# Shaping a minibinder against an Asp23/Gls24 stress protein

A site built from a helix and a neighbouring β-strand poses a mixed chemical problem. Its hydrophobic side chains need a partner of matching shape, while its polar groups need hydrogen bonds to replace any water they lose. Here that site belonged to an Asp23/Gls24 family envelope stress response protein from Pseudonocardiaceae, and the partner was a 66-residue minibinder.

Target sequence: MTARQDLTREILAALSKVDGLRPSTPSTVSAASWVPWDWDSLAVEIGEDLVRVQVVATKLPLPALLGKANAVIRPVLARTELATARLEIVVTDVDRTAFKRDSRHRSDA

Starting binder: PPNYRRPRAVVDLGEGTFDIRITIEAESEEDTLTVAAYLLGTDDVESVERVGPDVWVVRARLPIPN

This is the structural model for those sequences.
């Protein structure tokens, strides 16, 4: 199902626009440098009437982030047979950086 | 910051209607609810349930912003 793989990539691209969420993978680091396929694709499951996206939160609170995720992912689904599918967003972990209160703190160093 | 032995939480959402389920490892219900409130930005949760040793599930239902 090539269409499903393309949809997965589009969902991941949309998700990348949400500051504070990233795809949930065993390790984003797999700094191992080569990956036979995109690790992030494991975060997206596409069923007949269900799309499930697993994420890690790096900001809080969650409802605003999840609303943004819904807003960027729904249009992607709307162009497909899954326009009316349920969208489940699963937050599998919260990165410790999400508990920081001062955004200036991340001086990018 | 959460006050417990393991300062982390695992959050799981059910359906795209924001039935939010948060799995939290903590020693007490109080610590669990503190972490959950931090994650959700509100104390308004539907339930908290102990599902294992130091493992709790908190449920909340929140509107999806449009």
């Amino acid at each position: 199902m090539t269409a499903r793989q393309d949809l997965t990539r589009e969902i991941l691209a949309a998700l990348s626009k949400v500051d504070g969420l990233r795809p949930s993978t065993p390790s984003t680091v797999s700094a191992a440098s080569w990956v036979p396929w995109d690790w992030d694709s494991l975060a997206v499951e596409i069923g007949e009437d269900l799309v499930r996206v697993q994420v890690v939160a790096t900001k809080l609170p969650l409802p605003a982030l999840l609303g943004k995720a819904n807003a960027v992912i729904r249009p992607v689904l709307a162009r497909t047979e899954l326009a009316t599918a349920r969208l489940e967003i699963v937050v599998t972990d919260v990165d410790r950086t999400a508990f920081k209160r001062d955004s200036r703190h991340r001086s990018d160093a | 910051p959460p006050n417990y032995r393991r300062p982390r939480a695992v959050v799981d959402l059910g359906e795209g209607t924001f039935d939010i389920r948060i799995t939290i490892e903590a020693e007490s219900e109080e610590d669990t609810l503190t972490v959950a409130a931090y994650l959700l930005g509100t104390d308004d949760v539907e339930s908290v349930e102990r599902v294992g040793p130091d493992v709790w599930v908190v449920r909340a239902r929140l509107p999806i912003p449009n």

All structures and outcomes below were computed from predictions of the interface, not measured. Each mutant was made from, and compared with, the best design so far, called the reference. Residues belong to the binder unless identified as the target's.

## 1. D12N and L40R

With D12N and L40R in place, the binder was predicted to fall far short of the reference. In the starting design, D12 on strand 1 had no steady target contact, and L40 on helix 1 only grazed target P61 and P63. The mutant could not be placed reliably on the target, so contacts could neither explain the loss nor assign it to one mutation.

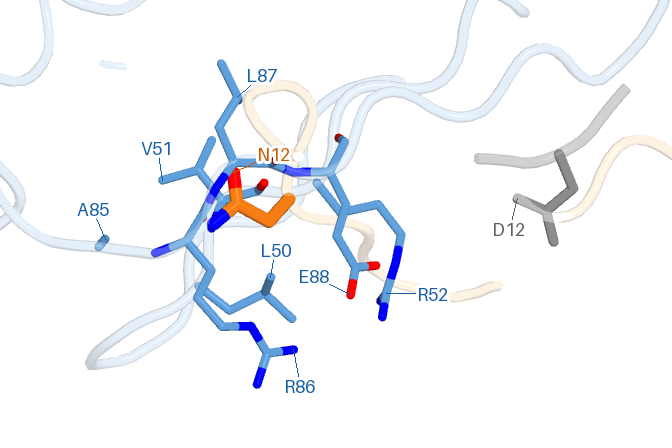
D12N overlaid on the reference pose near target R86, L87 and E88, with the old side chain gray, the new one orange and target residues blue. Throughout, dashed lines are the polar contacts of just the one model drawn; the text goes by what most predictions agree on, which may be fewer bonds.

## 2. A9V and E15I

Predicted binding with A9V and E15I held about level. On strand 1, A9 had lacked a steady contact, whereas V9, in a shifted pose, touched target L62 and V91 and made a backbone hydrogen bond with the latter. Loop position 15 stayed out of contact. The added contacts brought no clear benefit, and neither mutation was kept.

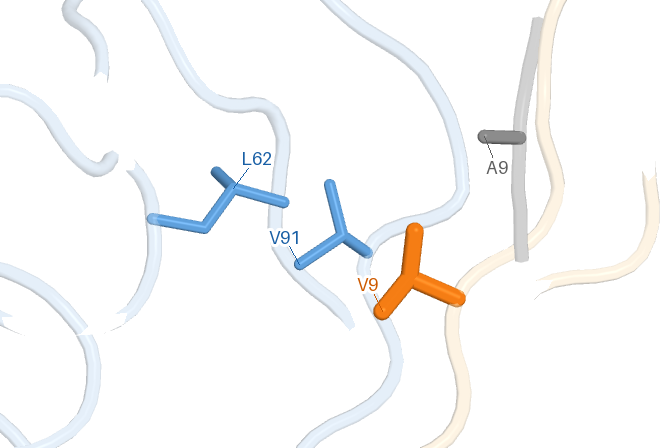
A9V beside target L62 and V91, with the old binder overlaid on the new pose.

## 3. D12P

As for D12P, modelled binding suffered. The aspartate had no steady partner, and the proline mutant gave no trustworthy pose. Proline lacks an amide hydrogen and restricts the backbone, so it may have distorted strand 1. The starting design remained the reference.

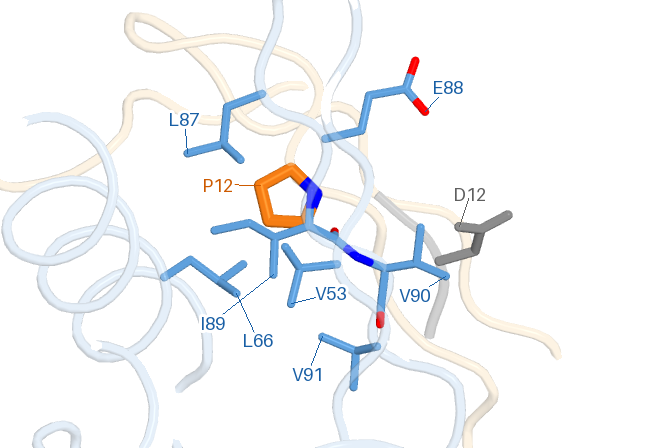
D12P overlaid on the reference pose near target L87, E88 and I89.

## 4. L39V and L40M

Swapping in L39V and L40M left predicted affinity about the same. On helix 1, V39 kept leucine's contacts with target L60, L62 and F99, including the backbone hydrogen bond to L62, but lost target V94. M40, like L40, merely brushed target P61 and P63.

The pose shifted, giving R6 a salt bridge to target D93 and bringing P7 and R8 against target V94 and T92, respectively. Gains may have offset the loss, and the reference stood.

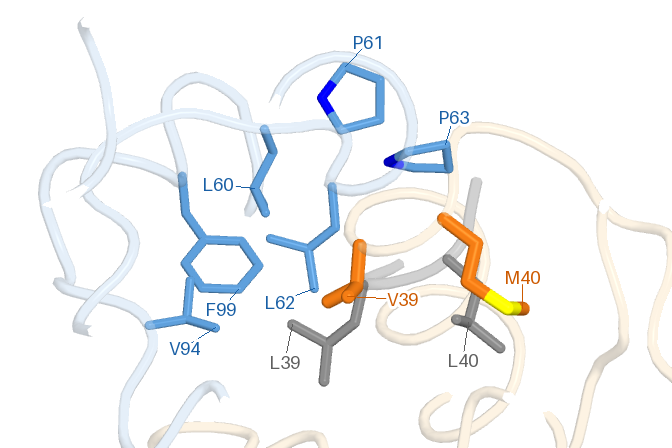
L39V and L40M among target L60, P61, L62, P63, V94 and F99.

## 5. I20F

Versus the reference, I20F was predicted to be a far stronger binder. I20, on strand 2, had scarcely reached target L66. Phenylalanine settled against target L62, P63 and L66, although F18 lost its contact with target G67.

The larger, flat ring probably covered hydrophobic surface that isoleucine had left open. I20F was carried forward in the new reference.

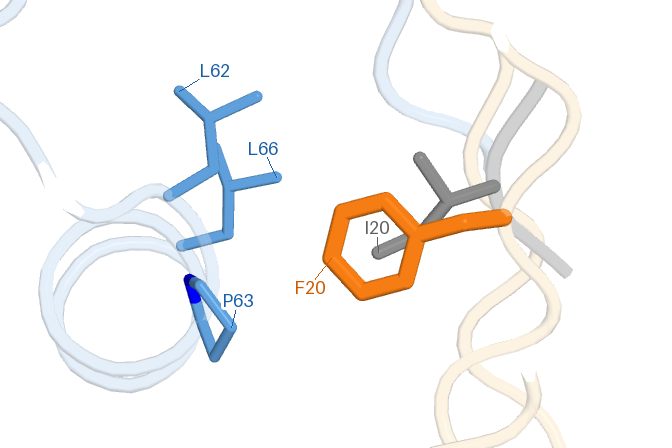
I20F beside target L62, P63 and L66.

## 6. F18V and I64V

Checked in silico, F18V with I64V looked like a large downgrade. F18, on strand 2, had rested on target P63 and L66, while valine only skimmed the latter. Loop position 64 traded a faint contact with target N70 for one with target G67, and P65 gained target A64.

Lost hydrophobic reach at position 18 seemed the likelier cause, though the mutations were not separated. Both were dropped.

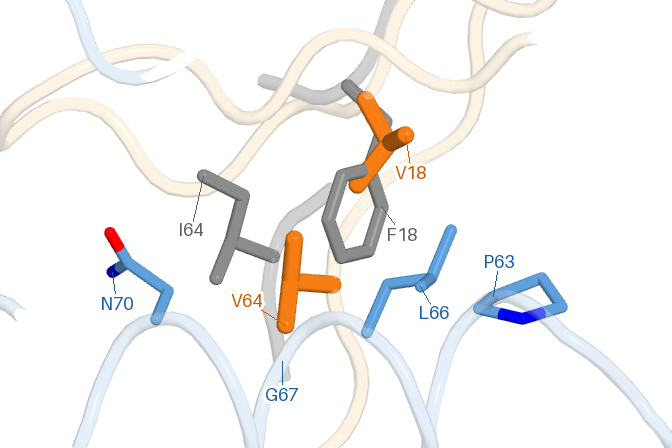
F18V and I64V near target P63, L66, G67 and N70.

## 7. L13Q and I64S

With L13Q and I64S in place, the modelled binder badly underperformed the reference. L13, on strand 1, had nestled against target N70, L87 and I89, with its backbone hydrogen bonded to target R74 and L87. Glutamine offered only a hydrogen bond to target N70. S64 lost isoleucine's light touch on that residue, while F18 regained target G67.

A polar amide probably suited the greasy surroundings of position 13 poorly, although I64S may have contributed. Neither was retained.

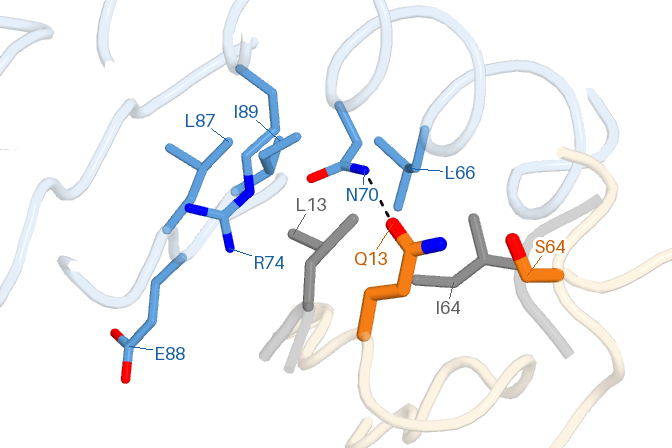
L13Q and I64S near target N70, R74, L87 and I89.

## 8. V11L

Computed binding with V11L worsened sharply. On strand 1, leucine preserved valine's contact with target L66 and its backbone hydrogen bond to target I89, and added packing against I89. Elsewhere, F18 gained target G67, but L13 lost its backbone hydrogen bond to target R74.

The longer side chain may have crowded the paired strands, and leucine also favors strand geometry less than β-branched valine does. V11 stayed.

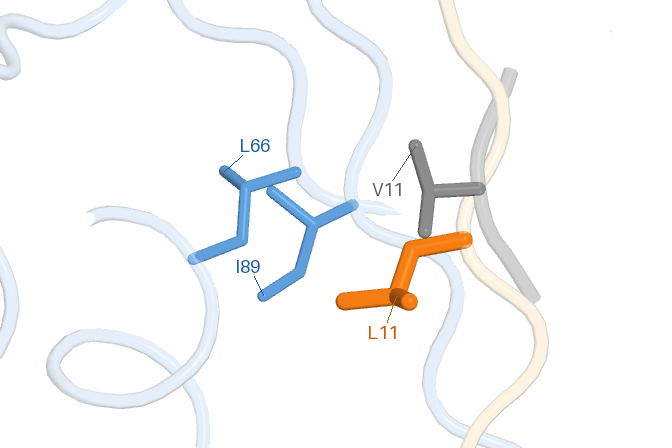
V11L beside target L66 and I89.

## 9. L13V

In the case of L13V, predicted binding improved greatly. Valine kept the packing against target N70, L87 and I89 and the backbone hydrogen bonds to target R74 and L87. F18 picked up target G67, while the binder's L62 eased away from target P63.

Such similar contacts did not explain so large a gain. Perhaps valine steadied the strand while remaining hydrophobic. L13V joined I20F in the reference.

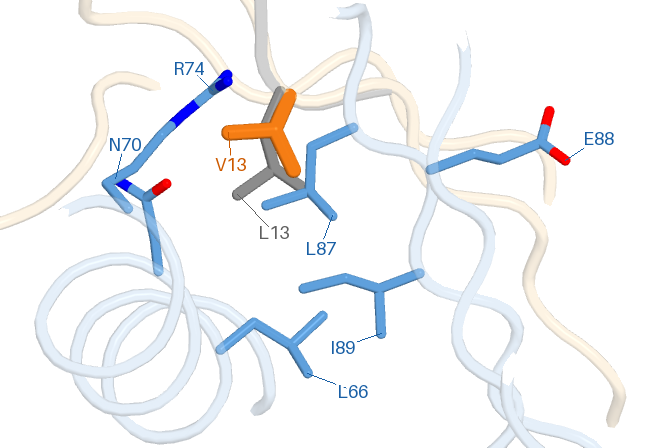
L13V among target N70, R74, L87 and I89.

## 10. R21T

Introducing R21T left an equally good binder, as near as the prediction could tell. Neither residue at this strand 2 position made steady target contact, which probably explained the tolerance. New contacts from P1 to target F99 and from R8 to target T92 made no clear difference, and R21 was retained.

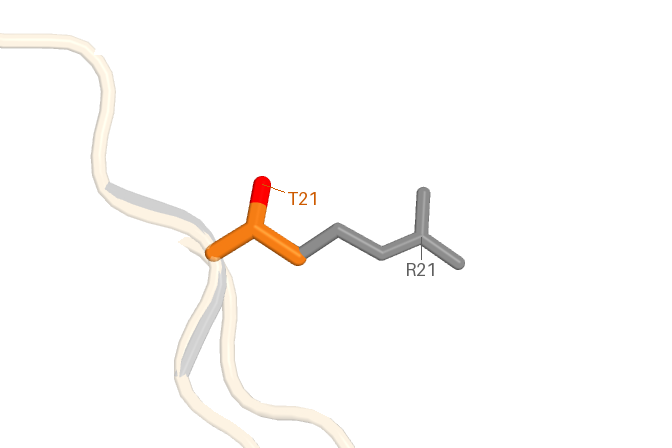
R21T, with no target residue close enough to draw.

## 11. E30R

Against the reference, E30R was expected to bind about equally well. It reversed a charge on helix 1, but neither glutamate nor arginine engaged the target. The reference was unchanged.

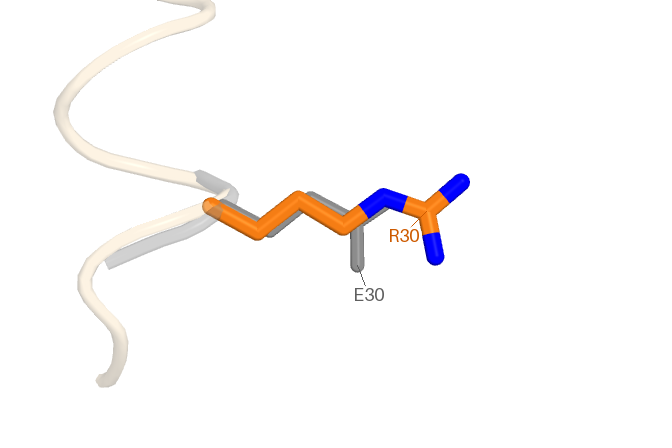
E30R, with no target residue within drawing range.

## 12. V13R and L62F

In the computed comparison, V13R with L62F looked like a major step down. R13 gave up valine's packing and backbone hydrogen bonds and lay against target R74, putting two positive charges together. On strand 4, F62 pressed on target P63, which leucine had hardly reached. L40 also gained that proline, while F18 and P65 lost it, and F18 met target N70.

Charge repulsion and lost strand pairing were plausible causes, though L62F could have shared the blame. Both mutations were discarded.

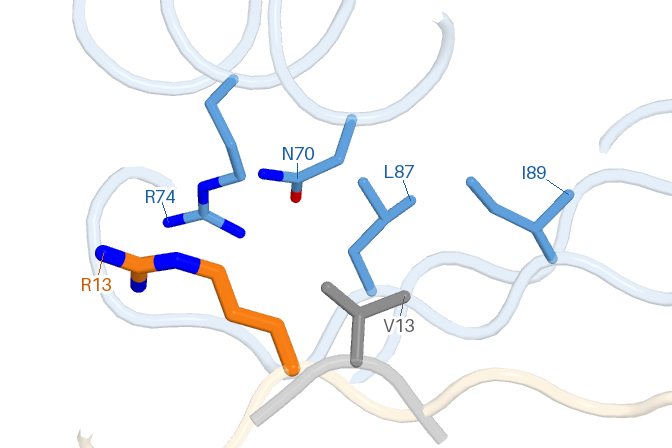
V13R near target N70, R74, L87 and I89.

## 13. L39H and L62F

Carrying L39H and L62F, the binder was predicted to underperform the reference. Histidine kept the backbone hydrogen bond to target L62 and leaned on that residue, but lost leucine's contacts with target L60, V94 and F99. F62 again met target P63. Elsewhere, R8 and V10 gained target V90, P7 lost target V94, and P65 moved from target P63 to G67.

Histidine may have been too polar for this patch, but L62F was never tested alone. Neither advanced.

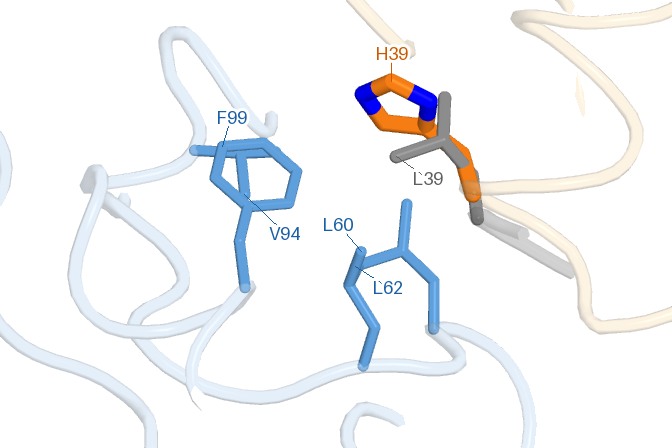
L39H beside target L60, L62, V94 and F99.

## 14. L39W

Modelled binding with L39W held roughly steady. Tryptophan kept target V94 and the backbone hydrogen bond to target L62, and exchanged contacts with target L60 and F99 for packing on target L62. P7 lost target V94. The broad nonpolar face of the ring may have made up for the lost contacts. L39 remained in the reference.

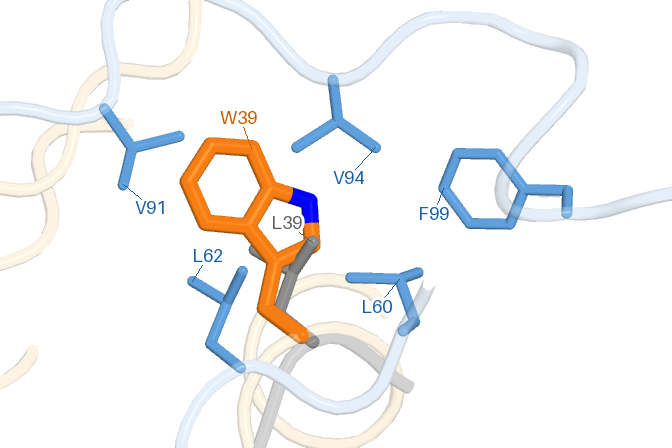
L39W among target L60, L62, V91, V94 and F99.

## 15. P7V and F18L

For P7V with F18L, predicted binding improved. V7, on strand 1, touched target V94 as proline had. L18 gave up target G67 but kept target P63 and L66, which the shorter valine had failed to hold. In the N-terminal loop, Y4 gained packing and hydrogen bonds with target R96.

Removing proline may have freed the backbone to bring Y4 into place, but neither mutation could be credited alone. Both entered the reference.

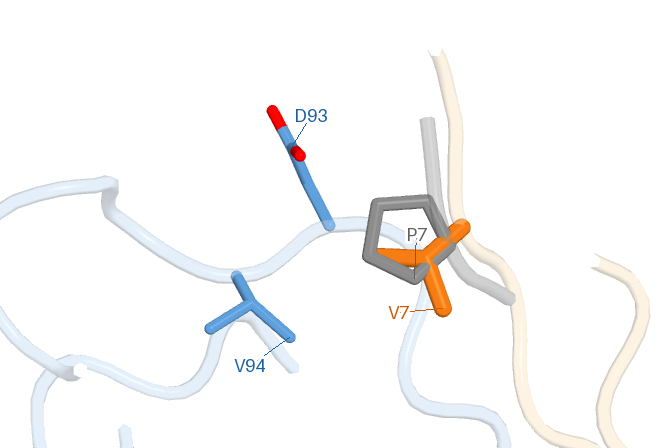
P7V beside target D93 and V94.

## 16. A9I and Y38E

Swapping in A9I and Y38E left expected affinity about where it was. I9 kept alanine's packing and backbone hydrogen bond with target V91 and added target L62, against which L39 no longer packed. On helix 1, E38 touched target F99 as tyrosine had, and the R5 backbone gained a hydrogen bond to target R96. Packing may simply have been redistributed, and the pair was not adopted.

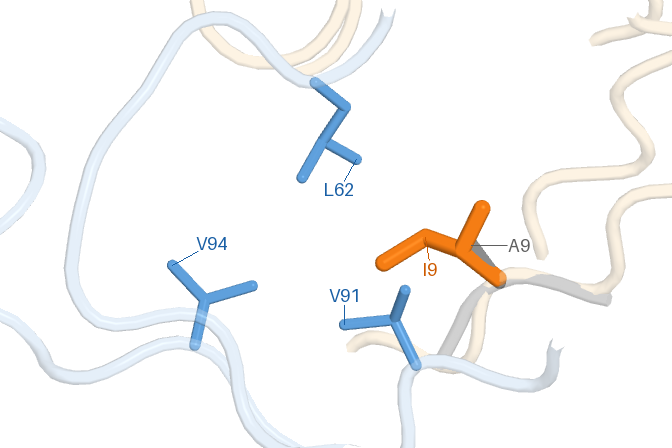
A9I near target L62, V91 and V94.

## What this target wants

The best design combined I20F, L13V, P7V and F18L. It had a confidently modelled interface and was predicted to bind far better than the start.

Final binder: PPNYRRVRAVVDVGEGTLDFRITIEAESEEDTLTVAAYLLGTDDVESVERVGPDVWVVRARLPIPN

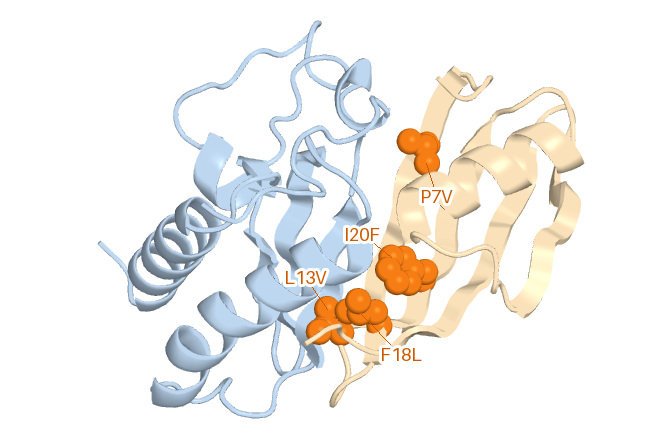
The whole final complex, with the target pale blue, the binder pale orange and side chains that differ from the start as orange spheres.

The predictions favored a binder strand paired with the target's, with the backbones of A9, V11 and V13 bonded to target V91, I89 and L87, respectively. Compact valine beat leucine at both 11 and 13, while position 9 tolerated larger hydrophobic residues in paired mutants. D12 ended up in a salt bridge with target R86.

Over the target's L62, P63 and L66, the models preferred an aromatic ring at 20 and a hydrophobic residue with at least leucine's reach at 18. Position 39 accepted nonpolar side chains of varied size, while V7 and Y4 extended the interface to target V94 and R96. Changes at 21 and 30 mattered little.

The predictions argued against proline at 12 and, less certainly because the mutations came in pairs, against polar or positive residues at 13, valine at 18 and histidine at 39.